The target, Protein salivary glands marred from Endopterygota: MADNVFKSHDIGLRAQKKILSRMATKNIAKTFIDGTTASLLDNLYRLCKMHTGNKAKAEKLIKNIIKIVIKIGVLHRNNQFSDEELQKAELFKRKFQNTQLSIISFYEVDFTFDLPYLQKSIAESQVALKSIVQPHLTEKSLGRIDEVFDFFGEEALLETAFRPDSPYREVMGKIVADINAAMETGDI

The starting design, a 93-residue minibinder: MSIAEIAEEIVEEFIKEMEFTEGEKEELKILIKGIKKLEKEIPSPIEYSEILIKAVRELLKNPKYRKESMYELLNILLHVFRFELEEEIKKAQ

Predicted complex (target, then binder):
């Protein structure tokens, strides 16, 4: 069947096409962004657009995520990470997985929502990611990581997303479903 | 598109998006000119790609690029040249 890795909404696809038309094809994109990731990116775009009311800001945020994923994937494929950094990648994986599980739990059982805990979990994942990539990325690329994590760690976003009558309930449900799907296949 | 044309487009996009000094821009112009010249001199796409991969790996050893836009760009070029080599090998089978 179609393995069009650029099936993320028109926004994610356009951002990837710009980067990857210079990198010579959708085959490079398939290395770094699969169908589960594309669905998650679409739903994150929708959440960001709903929260900000700003299509351009949502597009920029998703483009930053895609750029980060591609740059890290390329470094990994080119064997640029030391053994120590690969060990730090395992720490990041566990911390990020804990953040994802928290998101799922707070969505499913709303009275357990704990804003300080979730913000700390997101920040710890951010620090862990940067500890791997900081020797390899420009300050501009590191700033893109900060922009992404700062957005998803914002109090106003998280409070609105997880309250019982959330206007984001439908898109949050799709995000949780995408995370669950990725975890069941072993991708996360 | 040829491998040289792909490399040139990637460099142009990076210059627009990332910060490069005027000296680094000149280095990139020299690199692209060399890549284009080599394409004319090496008719085998496999041999050509292998030479480009080796050259970029040598450039990546230079510590002056660490944490700079040049390092990020060279890693993307390396990935692309490795991908193109794999595709040319498949065509030869």
């Amino acid at each position: 069947m179609a393995d069009n890795v650029f099936k993320s909404h028109d926004i994610g696809l356009r951002a990837q096409k710009k980067i990857l038309s210079r990198m010579a094809t959708k085959n490079i994109a398939k290395t770094f962004i699969d169908g589960t990731t594309a669905s998650l990116l679409d739903n994150l775009y929708r959440l960001c657009k709903m929260h900000t009311g700003n299509k351009a800001k949502a597009e920029k945020l998703i483009k930053n995520i895609i750029k980060i994923v591609i740059k890290i994937g390329v470094l990994h494929r080119n064997n640029q990470f030391s053994d120590e950094e690969l060990q730090k990648a395992e720490l990041f994986k566990r911390k990020f997985q804990n953040t994802q599980l928290s998101i799922i739990s707070f969505y499913e059982v709303d009275f357990t929502f704990d804003l300080p805990y979730l913000q700390k979990s997101i920040a710890e994942s951010q620090v862990a990611l940067k500890s791997i990539v900081q020797p390899h990325l420009t300050e501009k690329s590191l700033g893109r990581i900060d922009e992404v994590f700062d957005f998803f760690g914002e109090e106003a976003l998280l409070e609105t997303a997880f309250r019982p009558d959330s206007p984001y309930r439908e898109v949050m449900g799709k995000i949780v479903a995408d995370i669950n799907a990725a975890m069941e296949t072993g991708d996360i | 598109m040829s491998i040289a044309e792909i490399a040139e487009e990637i460099v142009e996009e990076f210059i627009k998006e990332m910060e490069f000094t005027e000296g680094e821009k000149e280095e990139l112009k020299i690199l692209i000119k060399g890549i284009k010249k080599l394409e004319k001199e090496i008719p085998s796409p496999i041999e050509y790609s292998e030479i480009l991969i080796k050259a970029v790996r040598e450039l990546l050893k230079n510590p002056k690029y660490r944490k700079e836009s040049m390092y990020e760009l060279l890693n993307i070029l390396l990935h692309v040249f490795r991908f193109e080599l794999e595709e040319e090998i498949k065509k030869a089978q």

The site is mostly helical. Target Met23, Ile28, Phe32, Val74 and Leu75 offer a nonpolar surface to the binder's fourth helix, with target Arg77, Asn78 and Gln80 alongside. Target Lys67, Lys71, Lys140 and Arg144 make a basic patch near the stretch from Gln134 to Ser141. The binder's first helix and two of its loops supply the remaining contacts. All structures and outcomes here are computed, and none has been tested by experiment.

The first variant puts glutamine in place of Tyr71, a fourth-helix residue that lies against target Leu75 and His136 and hydrogen-bonds to Gln80 and His136. It is predicted to bind far less avidly than the start, which remains the working design. No reliable bound arrangement emerges. Glutamine can form hydrogen bonds too, so the loss probably reflects the missing ring's reach and packing surface.

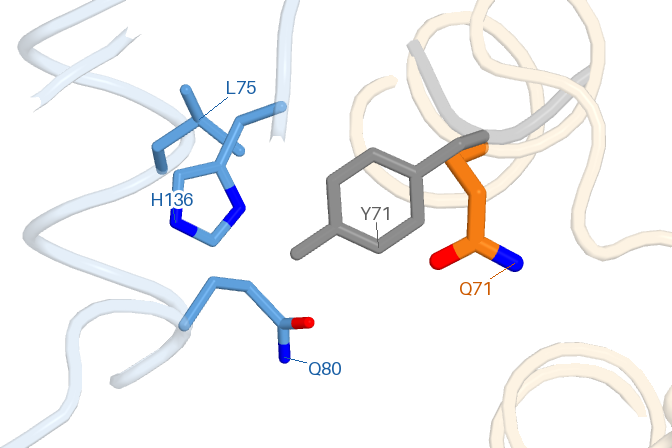
Glutamine in place of binder Tyr71 near target Leu75, Gln80 and His136, with the old side chain gray, the new one orange and target residues blue. These views use one predicted model apiece and draw its polar contacts as dashes; the description keeps to bonds found in a majority of the models.

Four swaps come together next: valine in place of Glu9, leucine in place of Arg66, threonine in place of Ser69 and valine in place of Leu78. The old residues respectively rest on target Arg22, hydrogen-bond to His136, graze Thr138 and lean on Asn78. In silico this looks like a large downgrade, and it is dropped. The binder cannot be placed with confidence, and no single swap can be blamed.

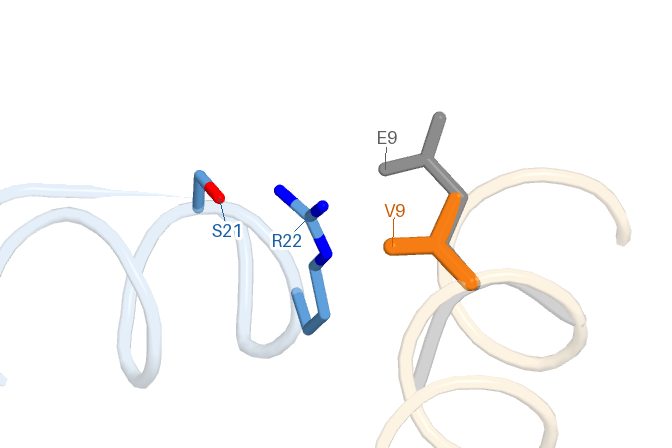
Valine in place of binder Glu9, laid onto the earlier design's pose beside target Ser21 and Arg22.

Phenylalanine in place of His79 changes a fourth-helix residue that sits against target Phe32, Val74 and Arg77. The swap is predicted to favor binding and joins the working design. The new ring meets the same partners, so the likely gain is a better match between a nonpolar side chain and largely nonpolar surroundings.

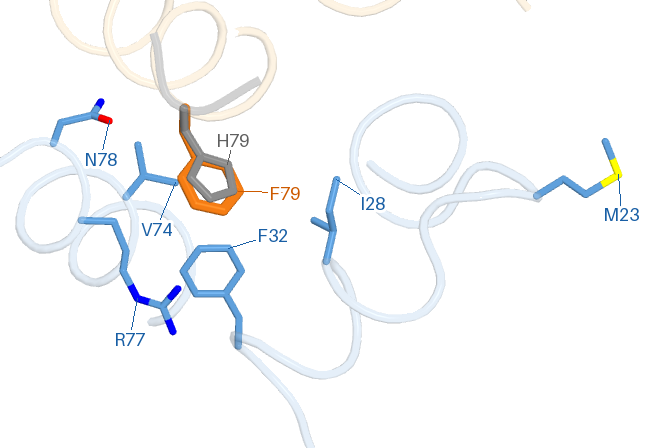
Phenylalanine in place of binder His79, among target Met23, Ile28, Phe32, Val74, Arg77 and Asn78.

On the same helix, valine goes in place of Glu72. The glutamate forms a salt bridge with target Lys71, lies against Leu137, and hydrogen-bonds to Ser141 and to both the side chain and backbone of Thr138. Carrying valine, the binder is expected to attach much less firmly, so Glu72 stays. The modelled complex is too uncertain to read, but valine has no means of making those polar bonds.

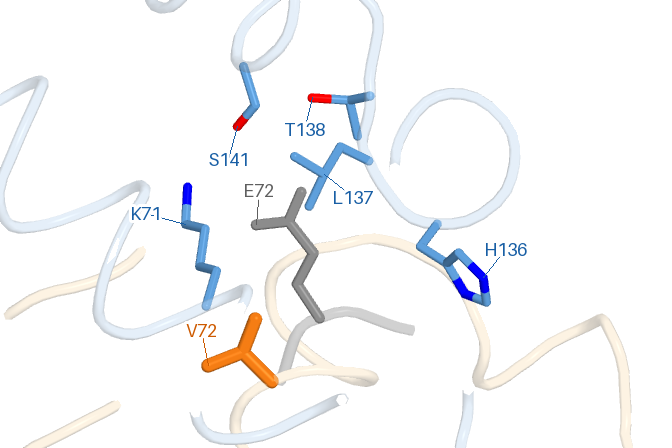
Valine in place of binder Glu72, with target Lys71, His136, Leu137, Thr138 and Ser141.

Glutamate in place of Met18 alters a binder loop residue that rests on target Thr138 and Lys140. This variant is computed to be a better binder than the working design and replaces it. Glu18 forms salt bridges with target Lys71 and Arg144, while binder Glu17 gives up its own bridge to Arg144. An acid appears to suit this basic patch better than a nonpolar chain does.

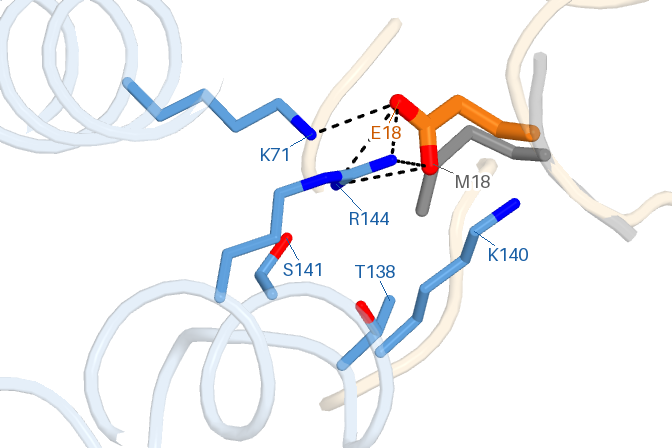
Glutamate in place of binder Met18, with target Lys71, Thr138, Lys140, Ser141 and Arg144.

In the first helix, glutamate goes in place of Ile6, which now only brushes target Ala24. The variant is predicted to bind about as well as the working design and is not kept. Glu6 touches and hydrogen-bonds to target Thr25, a bond that may be worth little more than those it would make with water.

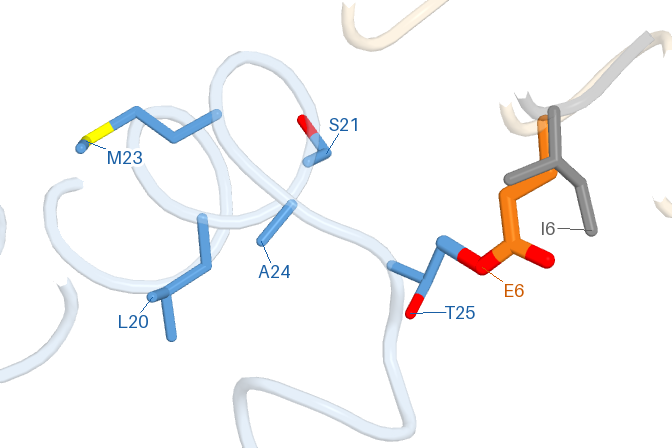
Glutamate in place of binder Ile6, near target Leu20, Ser21, Met23, Ala24 and Thr25.

Leucine in place of Glu18 changes the loop residue paired with target Lys71 and Arg144. Computationally it looks like a major downgrade, and Glu18 stays. Leucine lies against target Lys140, binder Glu17 takes over bridges to both basic residues, and binder Lys67 loses its packing with target Pro135. The inference is that one acid cannot serve this patch as well as two.

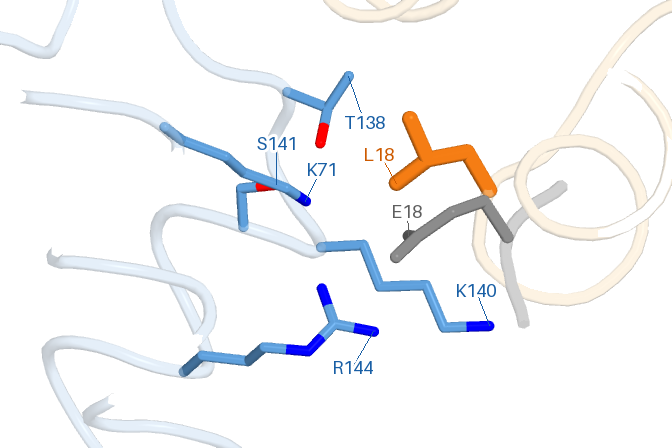
Leucine in place of binder Glu18, with target Lys71, Thr138, Lys140, Ser141 and Arg144.

Another variant combines leucine in place of Ile6, asparagine in place of Lys67, histidine in place of Phe79 and glutamate in place of Arg82. Ile6 skims target Ala24, while the loop residue Lys67 engages target Gln134, Pro135, Leu137 and Glu139. Phe79 by now nestles among target Ile28, Thr31, Phe32, Val74 and Arg77, and Arg82 hydrogen-bonds to target Asn78 and the Arg77 backbone. The set is predicted to be very unfavorable for binding and is dropped. It yields no dependable complex. Undoing the earlier gain at binder position 79 plausibly contributes, but its share is unknown.

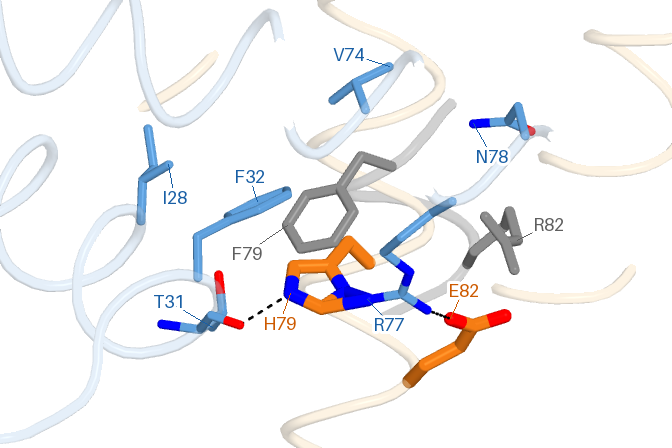
Histidine in place of binder Phe79 and glutamate in place of Arg82, with target Ile28, Thr31, Phe32, Val74, Arg77 and Asn78.

The fourth helix next takes leucine in place of Ser69, glutamine in place of both Tyr71 and Arg82, and histidine in place of Glu84. Ser69 grazes target Thr138, and Tyr71 meets target Leu75, Gln80 and His136. Arg82 hydrogen-bonds to target Arg77 and Asn78, and Glu84 to target Asn27. With these swaps the binder is expected to attach far less firmly, and none is retained. Its position on the target is unresolved. Losing Tyr71, already costly alone, could be explanation enough.

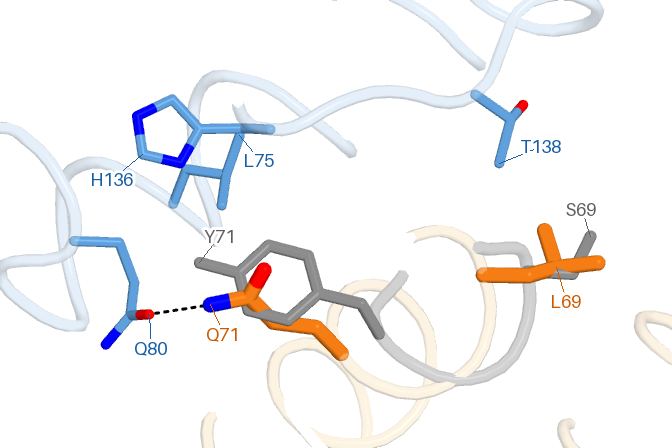
Glutamine in place of binder Tyr71 and leucine in place of Ser69, with target Leu75, Gln80, His136 and Thr138.

Threonine in place of Glu72 revisits the residue bonded to target Lys71, Thr138 and Ser141. The variant is modelled as a much worse binder than the working design and is set aside. Threonine only just reaches target Ile70, Lys71 and Val74, and the binder shifts. Its Glu19 gains a salt bridge to target Lys140, but its Glu17 loses a hydrogen bond there and its Lys67 lets go of target Gln134 and Pro135. Taken with valine, this suggests that position 72 needs glutamate's length and charge.

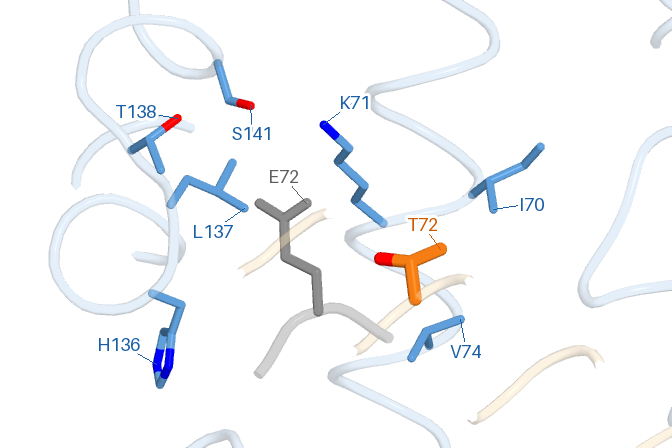
Threonine in place of binder Glu72, with target Ile70, Lys71, Val74, His136, Leu137, Thr138 and Ser141.

Aspartate in place of Glu13 comes with histidine in place of Glu84. At this stage Glu13, on the first helix, has no consistent partner, and Glu84 hydrogen-bonds to target Asn27. The variant is predicted to bind more avidly and becomes the working design. Asp13 settles against target Arg22, His84 makes no lasting contact, and binder Asn75 gains a hydrogen bond to target Gln80. Either swap, or both, could be responsible.

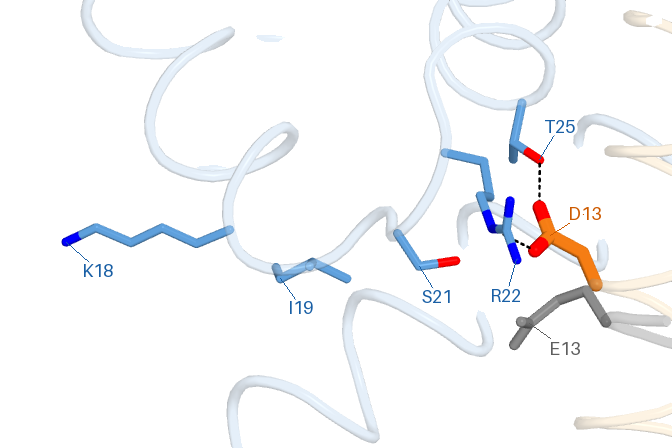
Aspartate in place of binder Glu13, near target Lys18, Ile19, Ser21, Arg22 and Thr25.

Histidine in place of Asn75 is paired with glutamate in place of Arg82. Asn75, on the fourth helix, lies on target Leu75 and hydrogen-bonds to Asn78 and Gln80, while Arg82 bonds to target Arg77 and Asn78. In silico the pair looks like a wash and is not adopted. His75 preserves the packing and the bonds to target Asn78, which Glu82 scarcely reaches. Binder Glu17 gains packing with target Lys67, and binder Tyr71 loses it with target Leu75. Both swaps may be tolerated, or their effects may cancel.

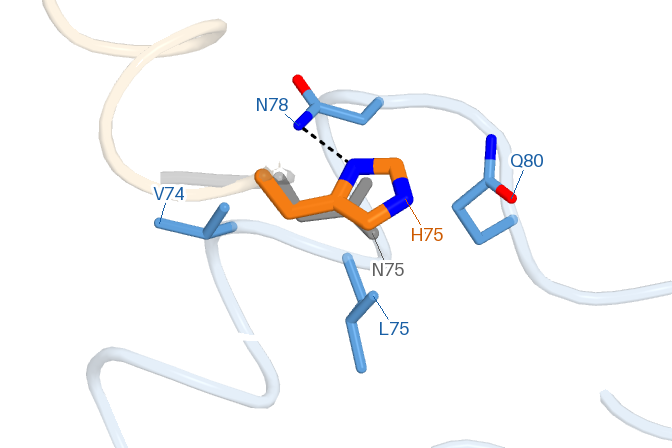
Histidine in place of binder Asn75, with target Val74, Leu75, Asn78 and Gln80.

Threonine in place of Glu68 changes a loop residue in glancing contact with target Thr138. The swap is predicted to be neutral for binding, and the working design stands. Threonine is equally peripheral, which probably explains the result, although binder Lys67 picks up packing against target Leu137.

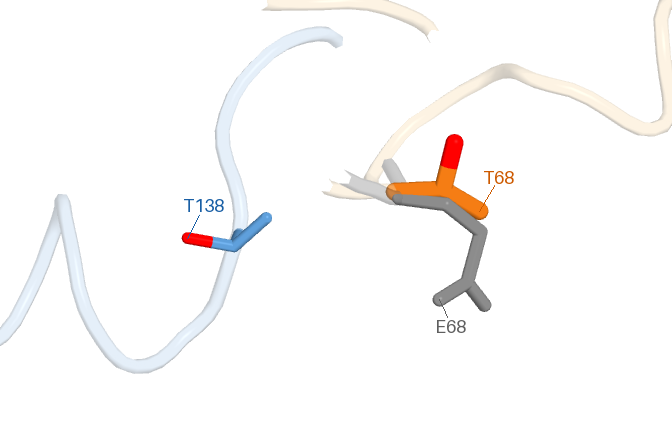
Threonine in place of binder Glu68, beside target Thr138.

Next door, asparagine goes in place of binder Lys67, which hydrogen-bonds to the backbone of target Gln134 and Leu137, lies along Pro135 and forms a salt bridge with Glu139. Carrying it, the binder is expected to attach less firmly, so lysine stays. Asparagine bonds to the target backbone at Gln134, Pro135 and Leu137, which points to the lost charge pairing and packing as the likely cost.

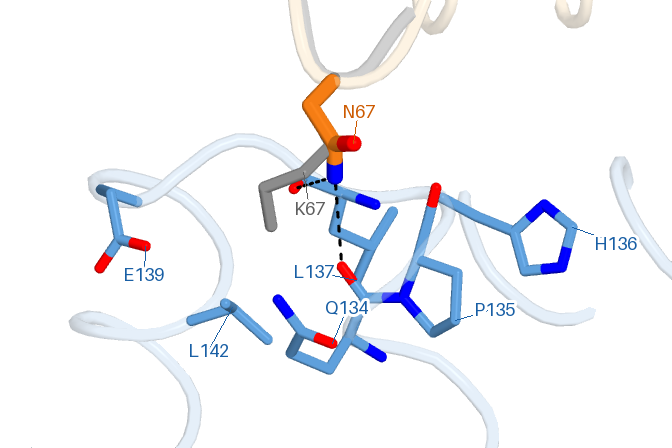
Asparagine in place of binder Lys67, with target Gln134, Pro135, His136, Leu137, Glu139 and Leu142.

A further variant has glutamate in place of Asp13, aspartate in place of Glu19, threonine in place of Glu68 and glutamate in place of Arg82. The old residues respectively rest on target Arg22, brush Lys140, graze Thr138, and bond to Arg77 and Asn78. It is computed to be a better binder than the working design, and all four swaps are kept. Glu13 now lies against target Met23 and Ala24 and bonds to the Ala24 backbone, while Asp19 forms a salt bridge with target Lys140. Thr68 and Glu82 hardly touch the target. Binder Lys67 adds a backbone bond with target His136, Tyr71 packs against target Gln80 as Asn75 leaves it, and Glu72 loses its packing with target Thr138. The new contacts at positions 13 and 19 are plausible contributors, but neither is tested alone.

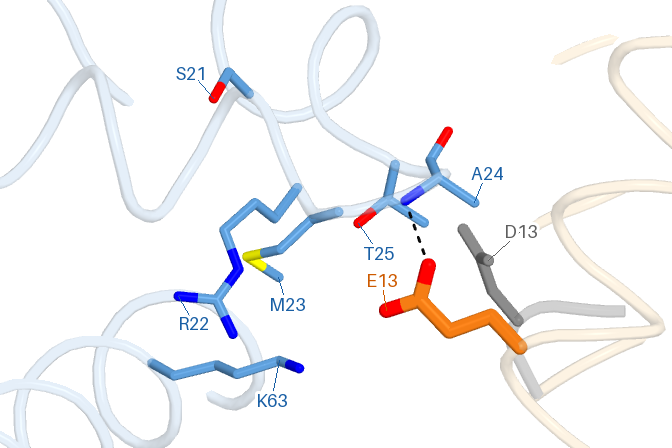
Glutamate in place of binder Asp13, with target Ser21, Arg22, Met23, Ala24, Thr25 and Lys63.

Threonine in place of Asn75 changes a residue that rests on target Leu75 and uses both its backbone and side chain to bond to Asn78. The variant is predicted to bind far less avidly, and Asn75 stays. Threonine keeps only the backbone bond. Binder Glu13, Lys67 and Tyr71 also lose some of their recent contacts, although Glu72 regains its packing. Unlike asparagine or histidine, this short, branched side chain probably cannot reach both partners.

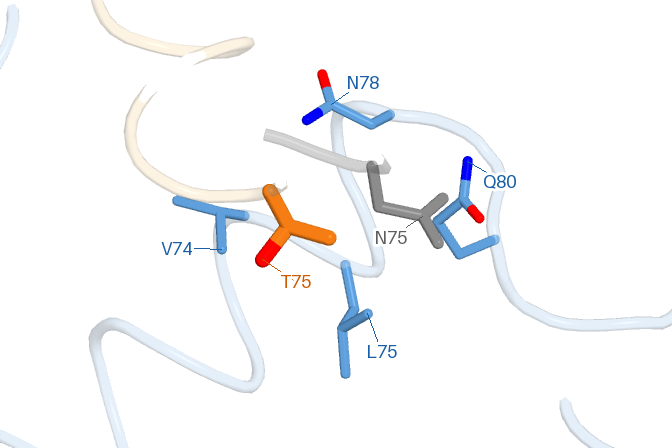
Threonine in place of binder Asn75, with target Val74, Leu75, Asn78 and Gln80.

The best design overall is the one the working design has now become: MSIAEIAEEIVEEFIKEEDFTEGEKEELKILIKGIKKLEKEIPSPIEYSEILIKAVRELLKNPKYRKTSMYELLNILLFVFEFHLEEEIKKAQ

It differs from the start in carrying Glu18, Asp19, Thr68, Phe79, Glu82 and His84. It is predicted to bind far better than the start, with a confidently modelled interface.

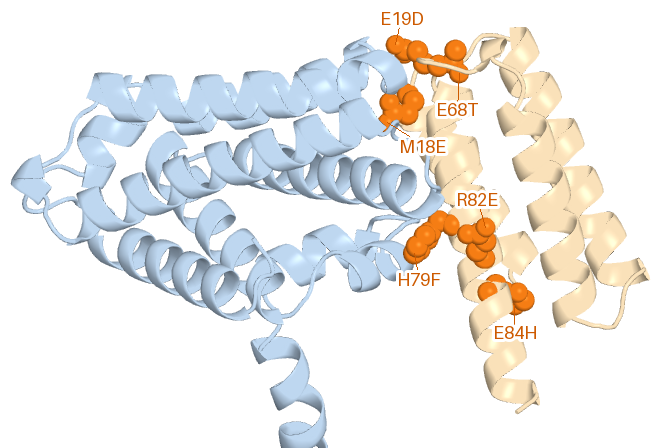
The whole final complex, with the target pale blue, the binder pale orange and side chains that differ from the start as orange spheres.

The predictions favor a binder whose fourth helix carries the interface. It presents tyrosine at 71 to target Leu75, Gln80 and His136, glutamate at 72 to target Lys71, Thr138 and Ser141, and a nonpolar ring at 79 to the surface around target Phe32 and Val74. Binder position 75 prefers a polar side chain that reaches target Leu75 and Asn78, meaning asparagine or possibly histidine. In the binder's loops, they favor lysine at 67 opposite target Glu139, and glutamate at 18 among other acids facing the basic patch. Binder positions 6 and 68, and probably 82, look more forgiving. The choices to avoid are short, branched residues at 72 or 75, glutamine at 71, a nonpolar residue at 18, histidine at 79 and asparagine at 67.